The surface this nanobody covers, on a cytoplasmic protein from Streptomyces, is built from strands and loops that mix aromatic rings with positive charge. The strands contribute two tryptophans, two lysines, an arginine and an isoleucine, and the loops add, among other residues, a tryptophan, two tyrosines and another arginine.

Target sequence: MNPDDVAAYALDLPEVSEEEPWGPHRPVYKTRGKIFATLAAANTSQPDRLSVKCASALALHLYEQYPAVRPGYGYQGPRWHWITIHLDGTVPDDELAEMISHSWQCVVDGLPGRTAHHRP

Starting nanobody: QVQLQESGGGLVQPGGSLRLSCAASGSILSISAVGWYRQAPGKQREPVAISIGGDDTDYAEPVKGRFTISRDNAQNKVYLQMNSLKPEDTAVYYCWLLDMDEDEHSWGQGTQVTVSS

Co-folded model of the target and the binder:
Amino acid sequence: MNPDDVAAYALDLPEVSEEEPWGPHRPVYKTRGKIFATLAAANTSQPDRLSVKCASALALHLYEQYPAVRPGYGYQGPRWHWITIHLDGTVPDDELAEMISHSWQCVVDGLPGRTAHHRP
Amino acid sequence: QVQLQESGGGLVQPGGSLRLSCAASGSILSISAVGWYRQAPGKQREPVAISIGGDDTDYAEPVKGRFTISRDNAQNKVYLQMNSLKPEDTAVYYCWLLDMDEDEHSWGQGTQVTVSS
């Protein structure tokens, strides 16, 4: 998946919007008012890259499995990490899609519903 | 809420250097995108430099190669090293922070940089 494919996948998830708070080429993707994915365009030092939220145990596994997957944004907590994926073609498209959907789900699961019918 | 306080602005000659600092209080910078914007008189506020964490940085085209953003997450500080300053760099410089988890923005009060003979 190239950056355009990533953007299209993220926007096709429920209740997703795109914003560019840092200007062009660094879009953020939000659901329910929270960021779950960011894209950054390649520059002279770094490739095109995707950053997402990831459960801690899964993140530790992904760092070992994929050289392209790295700790992101300097946050790796006990429950979840920001991870950064270099879009260099080494992570399969279905794995990338799962990482994006996982981050979206992490945000959705972290938000209480507006109805009184959900349970903790 | 994160509070931001800039320092290091002032008057400098063309070709000179300044280092801006931004102290964040009551926040964990390790989960925040941080950056510098500037606003010249009669112009819109524009991005200058961003640090999205780790070594992920980017710069506006007019400042590439002259300005360097850095951060010290342990001390909750962000820096902008400005070299080879030009009159066109004259602006109020604002520190900016985005809490990447809560999607909350914080702005500093700004610090004036004046590049003049």
């Amino acid at each position: 998946m190239n950056p355009d494919d990533v953007a299209a996948y993220a926007l096709d998830l429920p209740e997703v919007s795109e914003e560019e708070p840092w200007g062009p080429h660094r879009p953020v993707y939000k659901t329910r008012g929270k960021i779950f994915a960011t894209l950054a365009a390649a520059n002279t030092s770094q490739p095109d890259r995707l950053s997402v939220k990831c459960a801690s145990a899964l993140a530790l596994h992904l760092y070992e499995q994929y050289p392209a997957v790295r700790p992101g944004y300097g946050y790796q907590g006990p429950r979840w990490h920001w991870i950064t994926i270099h879009l260099d073609g080494t992570v399969p498209d279905d794995e990338l899609a799962e990482m994006i959907s996982h981050s979206w789900q992490c945000v959705v699961d972290g938000l209480p519903g507006r109805t009184a019918h959900h349970r903790p | 809420q994160v509070q931001l306080q800039e320092s290091g602005g002032g008057l400098v000659q063309p070709g000179g250097s300044l280092r801006l600092s931004c102290a964040a209080s009551g926040s964990i910078l390790s989960i925040s995108a941080v950056g510098w914007y500037r606003q010249a008189p009669g112009k819109q506020r524009e991005p200058v430099a961003i640090s999205i964490g780790g070594d992920d940085t980017d710069y506006a085209e007019p400042v590439k190669g002259r300005f360097t953003i850095s951060r010290d997450n342990a001390q909750n500080k962000v820096y902008l090293q400005m070299n080879s300053l030009k009159p066109e760099d004259t602006a109020v410089y604002y520190c900016w922070l985005l809490d990447m988890d809560e999607d909350e923005h914080s702005w500093g009060q700004g610090t004036q940089v004046t590049v003049s003979s």

Residues are numbered sequentially along each chain, without an antibody scheme, and every substitution is in the binder. At the start, the binder's Ala33, Ile50 and Trp96 gather around target Trp22, CDR2 aspartates pair with target Arg26 and Arg49, and an acidic stretch of CDR3 meets target Lys30, Lys34 and Lys53. No experiment stands behind these structures or binding outcomes; they are all predictions.

The first candidate combines Ile31Val, Ile52Val and Asp103Phe. Ile31 in CDR1 rests on target Tyr75, and Ile52 in CDR2 on target Arg26 and Tyr73. Asp103 in CDR3 pairs with target Lys30 and touches target Ile35, close to the like charge of target Glu19. With these in place, the binder is predicted to underperform the running best, here the starting design. No reliable pose emerges, but trimming two packing side chains and removing a salt bridge could each contribute.

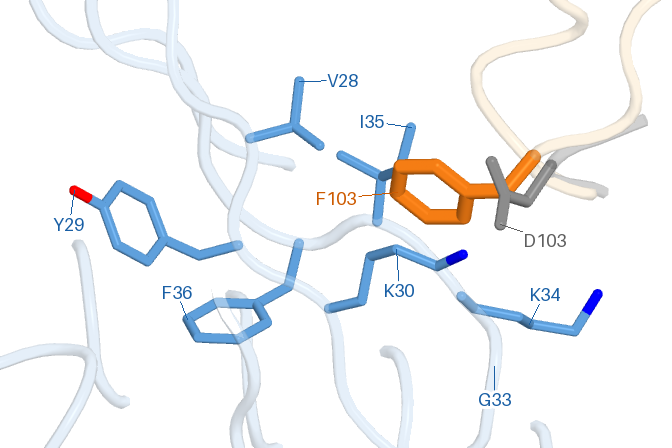
Asp103Phe laid onto the earlier design's pose near target Lys30, Lys34 and Ile35, with the old side chain gray, the new one orange and target residues blue. Throughout, dashed lines are the polar contacts of just the one model drawn; the text follows the consensus of the predictions, so the two can differ.

Next come Gly35Pro, Gly54Leu and Asp103Thr. Gly35 in CDR1 has no steady partner, Gly54 in CDR2 grazes target Gly74, and Asp103 bridges to target Lys30. Binding is expected to decrease relative to the running best. The complex is too uncertain to read, though replacing two glycines, one with proline, may strain the backbone.

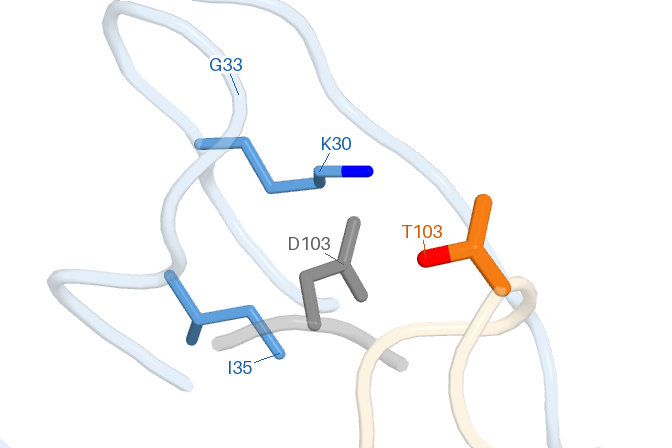
Asp103Thr laid onto the earlier pose, beside target Lys30, Gly33 and Ile35.

Asp101Trp and Glu102Asp alter neighbouring CDR3 acids. Asp101 pairs with target Lys53 and lies against target Trp80, while Glu102 pairs with target Lys34. In terms of binding, the substitutions presumably make the binder inferior to the running best. Without a dependable pose, one can only suspect that removing one charge and shortening the other's reach serves the lysines less well.

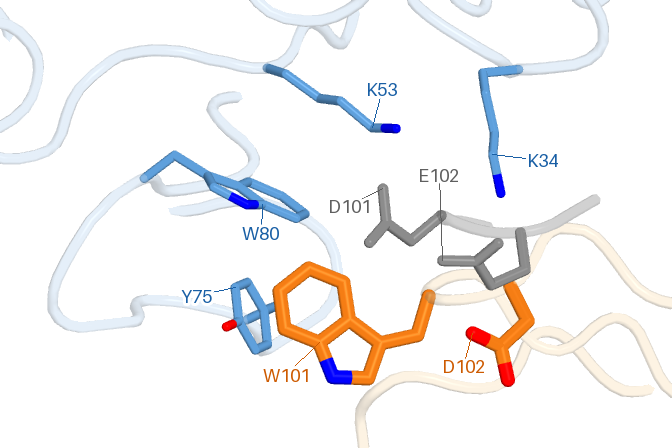
Asp101Trp and Glu102Asp with target Lys34, Lys53, Tyr75 and Trp80.

Ile52Phe and Met100Trp put rings where two aliphatic side chains sit. Ile52 touches target Arg26 and Tyr73, and Met100 in CDR3 touches target Ile35, Tyr73 and Trp82. With both in place, predicted binding is far stronger, and this candidate becomes the running best. Phe52 keeps the old partners and adds target Trp22, while Trp100 meets target Trp22, Tyr73, Gly74 and Trp82. Elsewhere, hydrogen bonds form to target His25 and Lys34, and the losses include the salt bridge to target Lys53. The larger rings probably fill this aromatic surface better, though the credit cannot be divided between them.

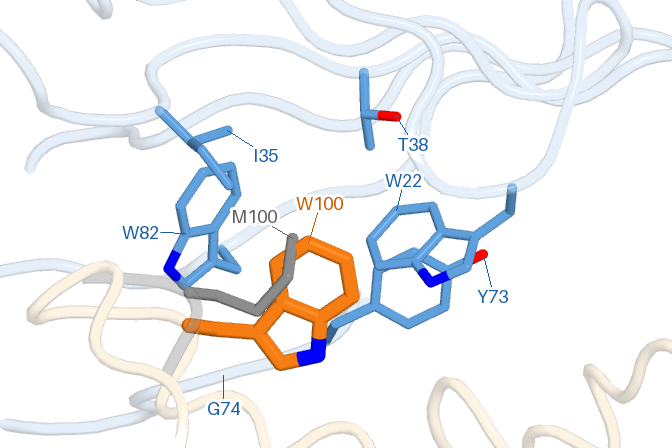
Met100Trp among target Trp22, Ile35, Tyr73, Gly74 and Trp82.

On that background, Ile50Pro and Asp58Arg change CDR2. Ile50 leans on target Trp22, and Asp58 makes a salt bridge to target Arg26 and a hydrogen bond to target His25. The binder is predicted to underperform the running best by a wide margin. Pro50 still touches the tryptophan, but Arg58 merely rests against the histidine. Reversing the charge beside a target arginine is a likely cost, and proline may also distort the backbone.

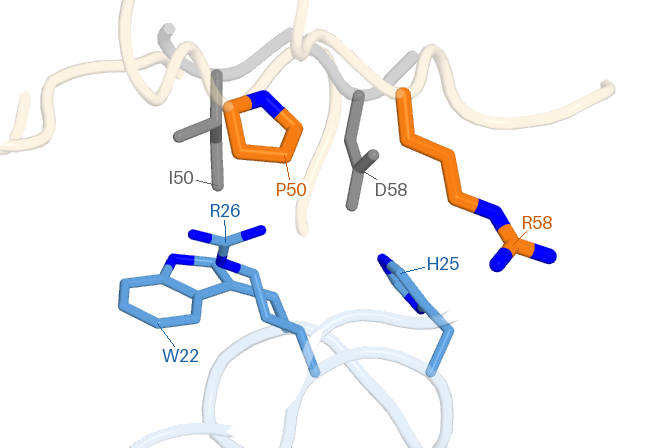
Asp58Arg and Ile50Pro with target Trp22, His25 and Arg26.

Another candidate carries Phe52Met, Trp100Tyr and Asp101Trp. Phe52 and Trp100 share target Trp22 and Tyr73, while Asp101 now hydrogen-bonds to the backbone of target Tyr75 and touches target Trp80. Binding is expected to fall sharply relative to the running best. The binder cannot be placed with confidence, plausibly because both rings facing the aromatic patch change at once.

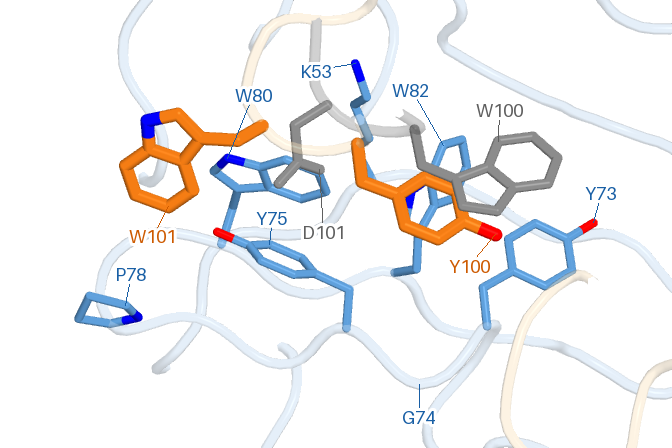
Trp100Tyr and Asp101Trp near target Lys53, Tyr73, Tyr75, Trp80 and Trp82.

Trp100Tyr and Asp101Tyr leave CDR2 alone, replacing the indole against target Tyr73 and Trp82 and the acid against target Tyr75 and Trp80. The pair presumably makes the binder far inferior to the running best. Tyr100 retains target Tyr73 and Trp82 but misses target Trp22 and Gly74, and Tyr101 finds no lasting contact. The loop appears simply to cover less of the target.

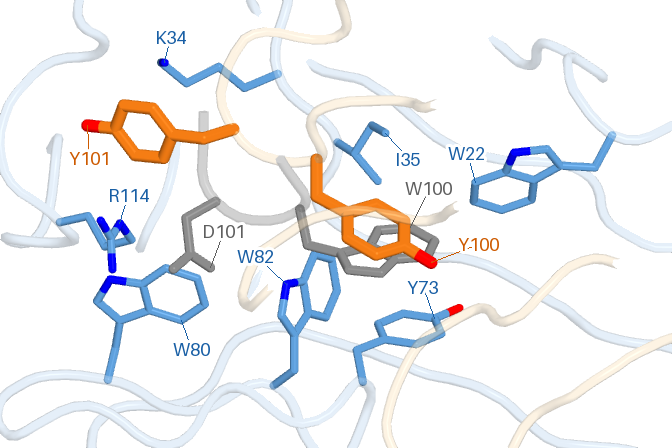
Trp100Tyr and Asp101Tyr with target Trp22, Tyr73, Trp80 and Trp82.

Gly53Thr and Trp96Leu replace a CDR2 glycine that brushes target Tyr73 and a CDR3 ring lying on target Trp22. With them in place, modelled binding is much weaker than for the running best. Thr53 presses on the tyrosine and Leu96 still reaches the tryptophan. However, binder Trp100 loses target Trp22, binder Tyr37 gains it, and the hydrogen bond to target His25 disappears, which suggests a less favorable seating of the binder.

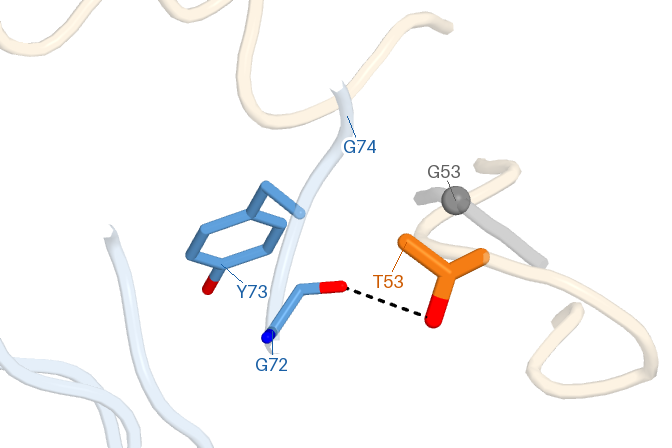
Gly53Thr beside target Gly72, Tyr73 and Gly74.

Ile31Phe, Gly53His and Asp56Gly come together. Ile31 contacts target Gly74 and Tyr75, Gly53 skims target Tyr73, and Asp56 bridges target Arg26 and Arg49. The binder is computed to underperform the running best. His53 settles against target Tyr73 and Gly74, Phe31 hardly reaches the target, and Gly56 holds nothing steadily. Binder Asp55 picks up target Arg26, perhaps making up for part of the lost double salt bridge.

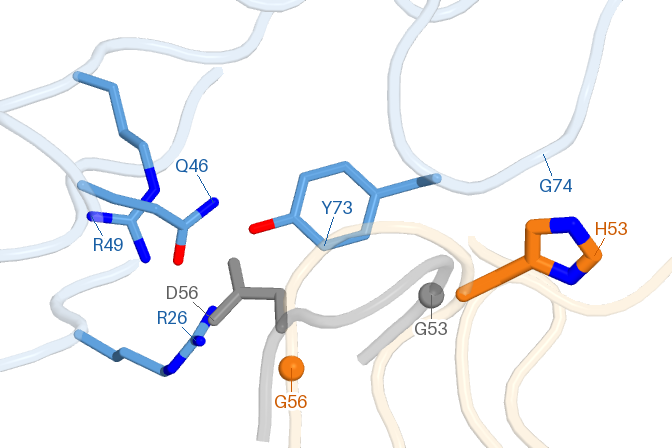
Asp56Gly and Gly53His with target Arg26, Arg49, Tyr73 and Gly74.

Phe52Ile, Asp58Glu and Asp103Tyr span two loops. Phe52 touches target Trp22, Arg26 and Tyr73; Asp58 engages target His25 and Arg26; and Asp103 pairs with target Lys30 while lying on target Lys34 and Ile35. Binding is expected to drop far below that of the running best. No trustworthy pose is available, leaving the lost ring at 52 and the added bulk at 103 as suspects only.

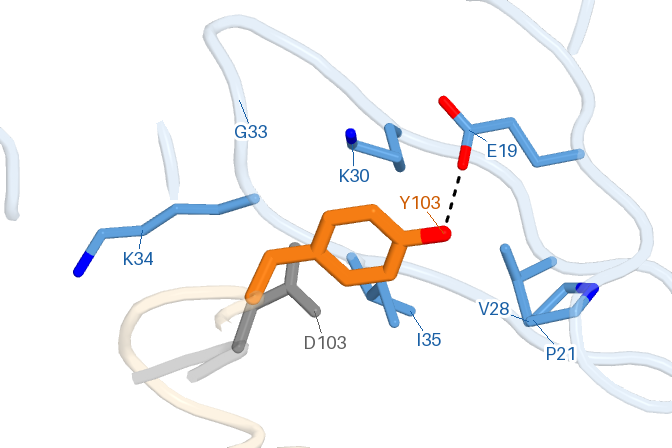
Asp103Tyr near target Glu19, Lys30, Lys34 and Ile35.

Asp58Glu returns with Asp103Gln, changing the acids that pair with target Arg26 and Lys30, respectively. These presumably make the binder superior to the running best, and both are carried forward. Glu58 keeps the salt bridge and hydrogen bond and adds packing against target His25. Gln103 gives up its salt bridge but hydrogen-bonds to the backbone of target Ile35, where an amide may suit better than an acid. Binder Trp100 loses touch with target Trp22. Glu58 alone is therefore unlikely to explain the previous result.

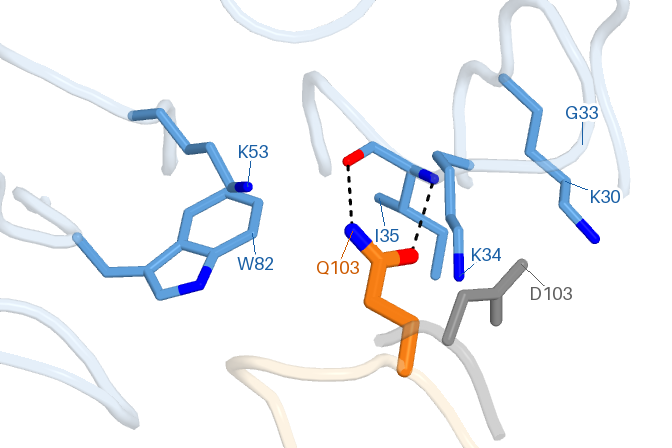
Asp103Gln with target Lys30, Gly33, Lys34 and Ile35.

Phe52Arg and Gly53Leu replace the ring among target Trp22, Arg26 and Tyr73, and the glycine at that tyrosine's edge. Predicted binding is far weaker than for the running best. The pose is unresolved, but a positive charge next to target Arg26 would be unwelcome, and leucine may crowd the loop.

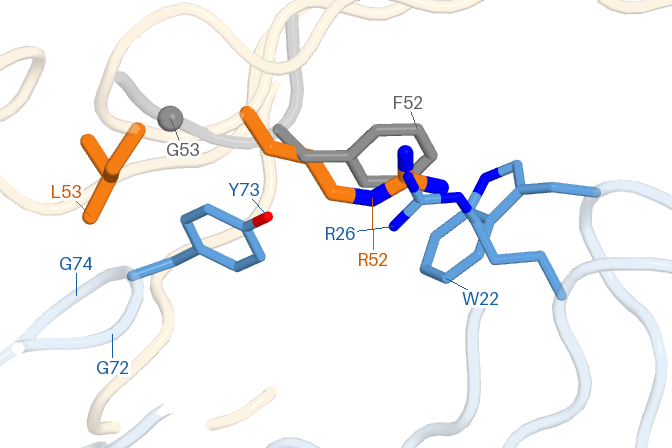
Phe52Arg and Gly53Leu laid onto the earlier pose, with target Trp22, Arg26 and Tyr73.

Ile31Val and Trp100Phe each shrink a side chain. Ile31 sits on target Gly74, while Trp100 covers target Tyr73, Gly74 and Trp82, with a backbone hydrogen bond to the last. With these in place, the binder is predicted to underperform the running best badly. Val31 only grazes the glycine, and Phe100 retains just its packing on target Trp82. A single ring seems too small to span what the indole covers.

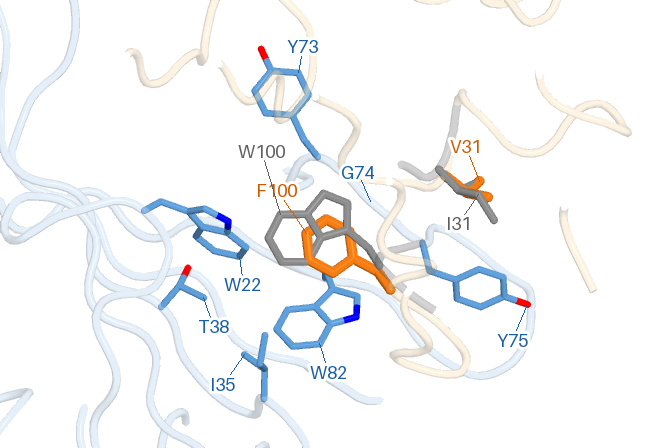
Trp100Phe and Ile31Val with target Tyr73, Gly74, Tyr75 and Trp82.

Asp56Glu, Leu98Met and Asp99Gln follow. Asp56 bridges target Arg26 and Arg49 and hydrogen-bonds to target Tyr73; in CDR3, Leu98 touches target Trp22 and Asp99 has no regular partner. Binding is expected to increase, and all three enter the running best. Glu56 keeps both salt bridges and adds packing on target Arg49, though without the hydrogen bond. Met98 just brushes target Ile35, and Gln99 stays free.

Elsewhere, binder Pro47 reaches target Trp22, binder Trp100 reaches target Tyr75, and binder Asp101 regains target Lys53, while the hydrogen bond to target His25 goes. The gain may come from the longer acid, a resettling of CDR3, or both.

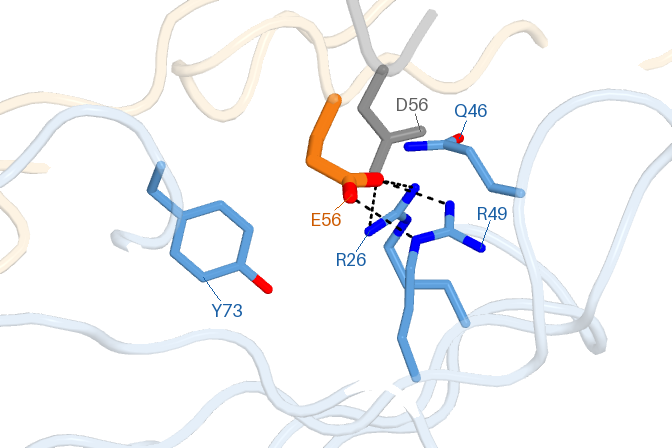
Asp56Glu with target Arg26, Gln46, Arg49 and Tyr73.

Gly53Leu and Gln103Tyr replace the glycine skimming target Tyr73 and Gly74 and the amide bonded to the backbone of target Ile35. They presumably make the binder far inferior to the running best. There is no secure pose to explain this, though either site may lack room for the larger residue.

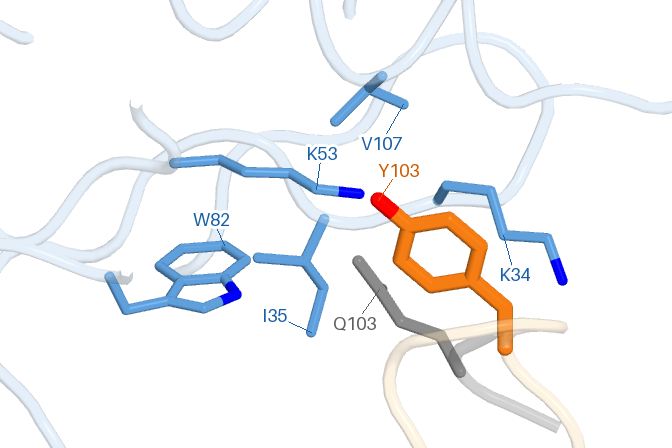
Gln103Tyr laid onto the earlier pose, near target Lys34, Ile35, Lys53 and Trp82.

Ile28Leu, Phe52Ile and Trp100Phe make up the next candidate. Ile28 in CDR1 makes no consistent contact, Phe52 touches target Trp22, Arg26 and Tyr73, and Trp100 touches target Tyr73, Tyr75 and Trp82. Computed binding is much weaker than for the running best. The placement is uncertain, but reduced aromatic surface at 52 and 100 is the likeliest cause.

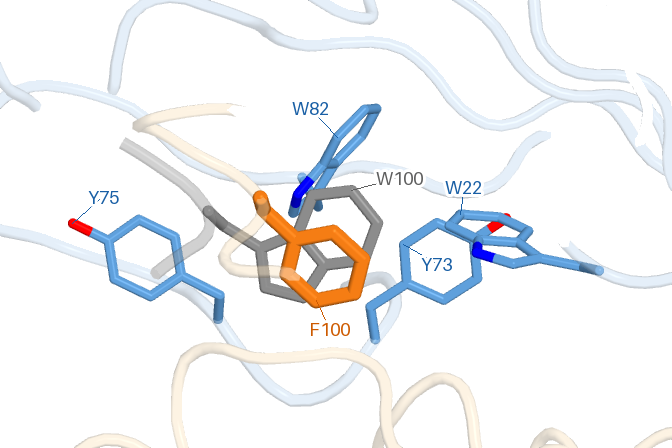
Trp100Phe among target Trp22, Tyr73, Tyr75 and Trp82.

Gly53Leu and Trp100Tyr change two neighbours of target Tyr73, the glycine that grazes it and the indole that lies against it. The binder is predicted to fall far short of the running best. No convincing pose results, so the cause stays open, although each substitution has also accompanied large losses in other combinations.

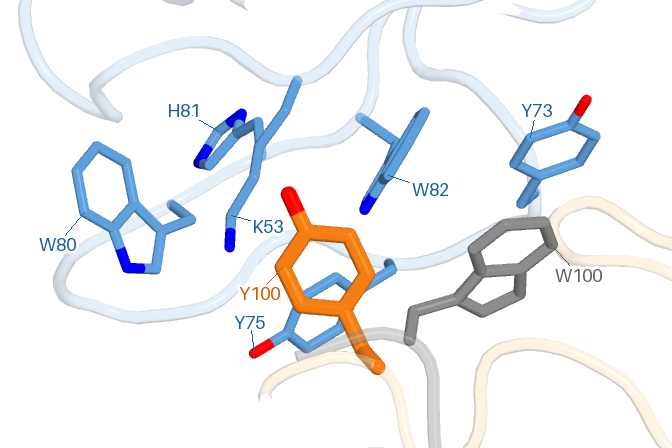
Trp100Tyr laid onto the earlier pose, with target Tyr73, Tyr75, Trp80 and Trp82.

The best design overall carries Ile52Phe, Asp56Glu, Asp58Glu, Leu98Met, Asp99Gln, Met100Trp and Asp103Gln. It is predicted to bind far better than the start, and its interface is modelled with confidence.

Final sequence: QVQLQESGGGLVQPGGSLRLSCAASGSILSISAVGWYRQAPGKQREPVAISFGGDETEYAEPVKGRFTISRDNAQNKVYLQMNSLKPEDTAVYYCWLMQWDEQEHSWGQGTQVTVSS

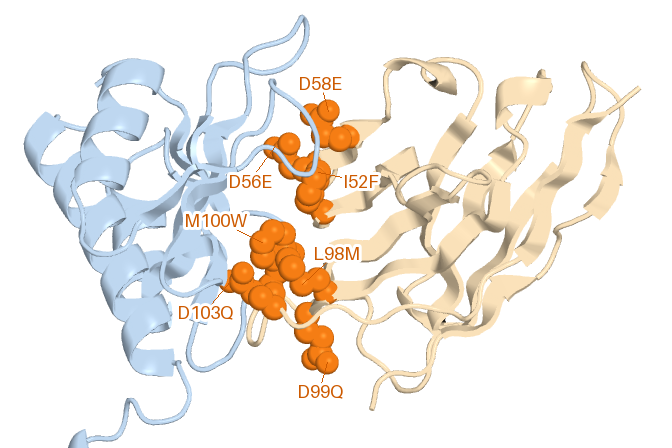
The whole final complex, with the target pale blue, the binder pale orange and side chains that differ from the start as orange spheres.

Against this target, the predictions favor large aromatic side chains flanked by acids. The binder's Phe52 lies on target Trp22, Arg26 and Tyr73, and its Trp100 on target Tyr73, Tyr75 and Trp82; together they bring the largest predicted gain. Binder Tyr37, Pro47, Ile50 and Trp96 complete the enclosure of target Trp22. Glutamates at binder positions 56 and 58 answer the target's arginines, aspartate at 101 pairs with target Lys53, and glutamine at 103 bonds to the backbone of target Ile35.

The predictions disfavor candidates with a single ring at binder position 100, a non-aromatic residue at 52, no acid at 56 or 58, an aromatic at 101 or 103, or threonine, histidine or leucine in place of Gly53. Every substitution is tried in company, so these preferences are inferred from combinations. Within that limit, they favor keeping the aromatic patch filled, the surrounding positive charges paired and position 53 small.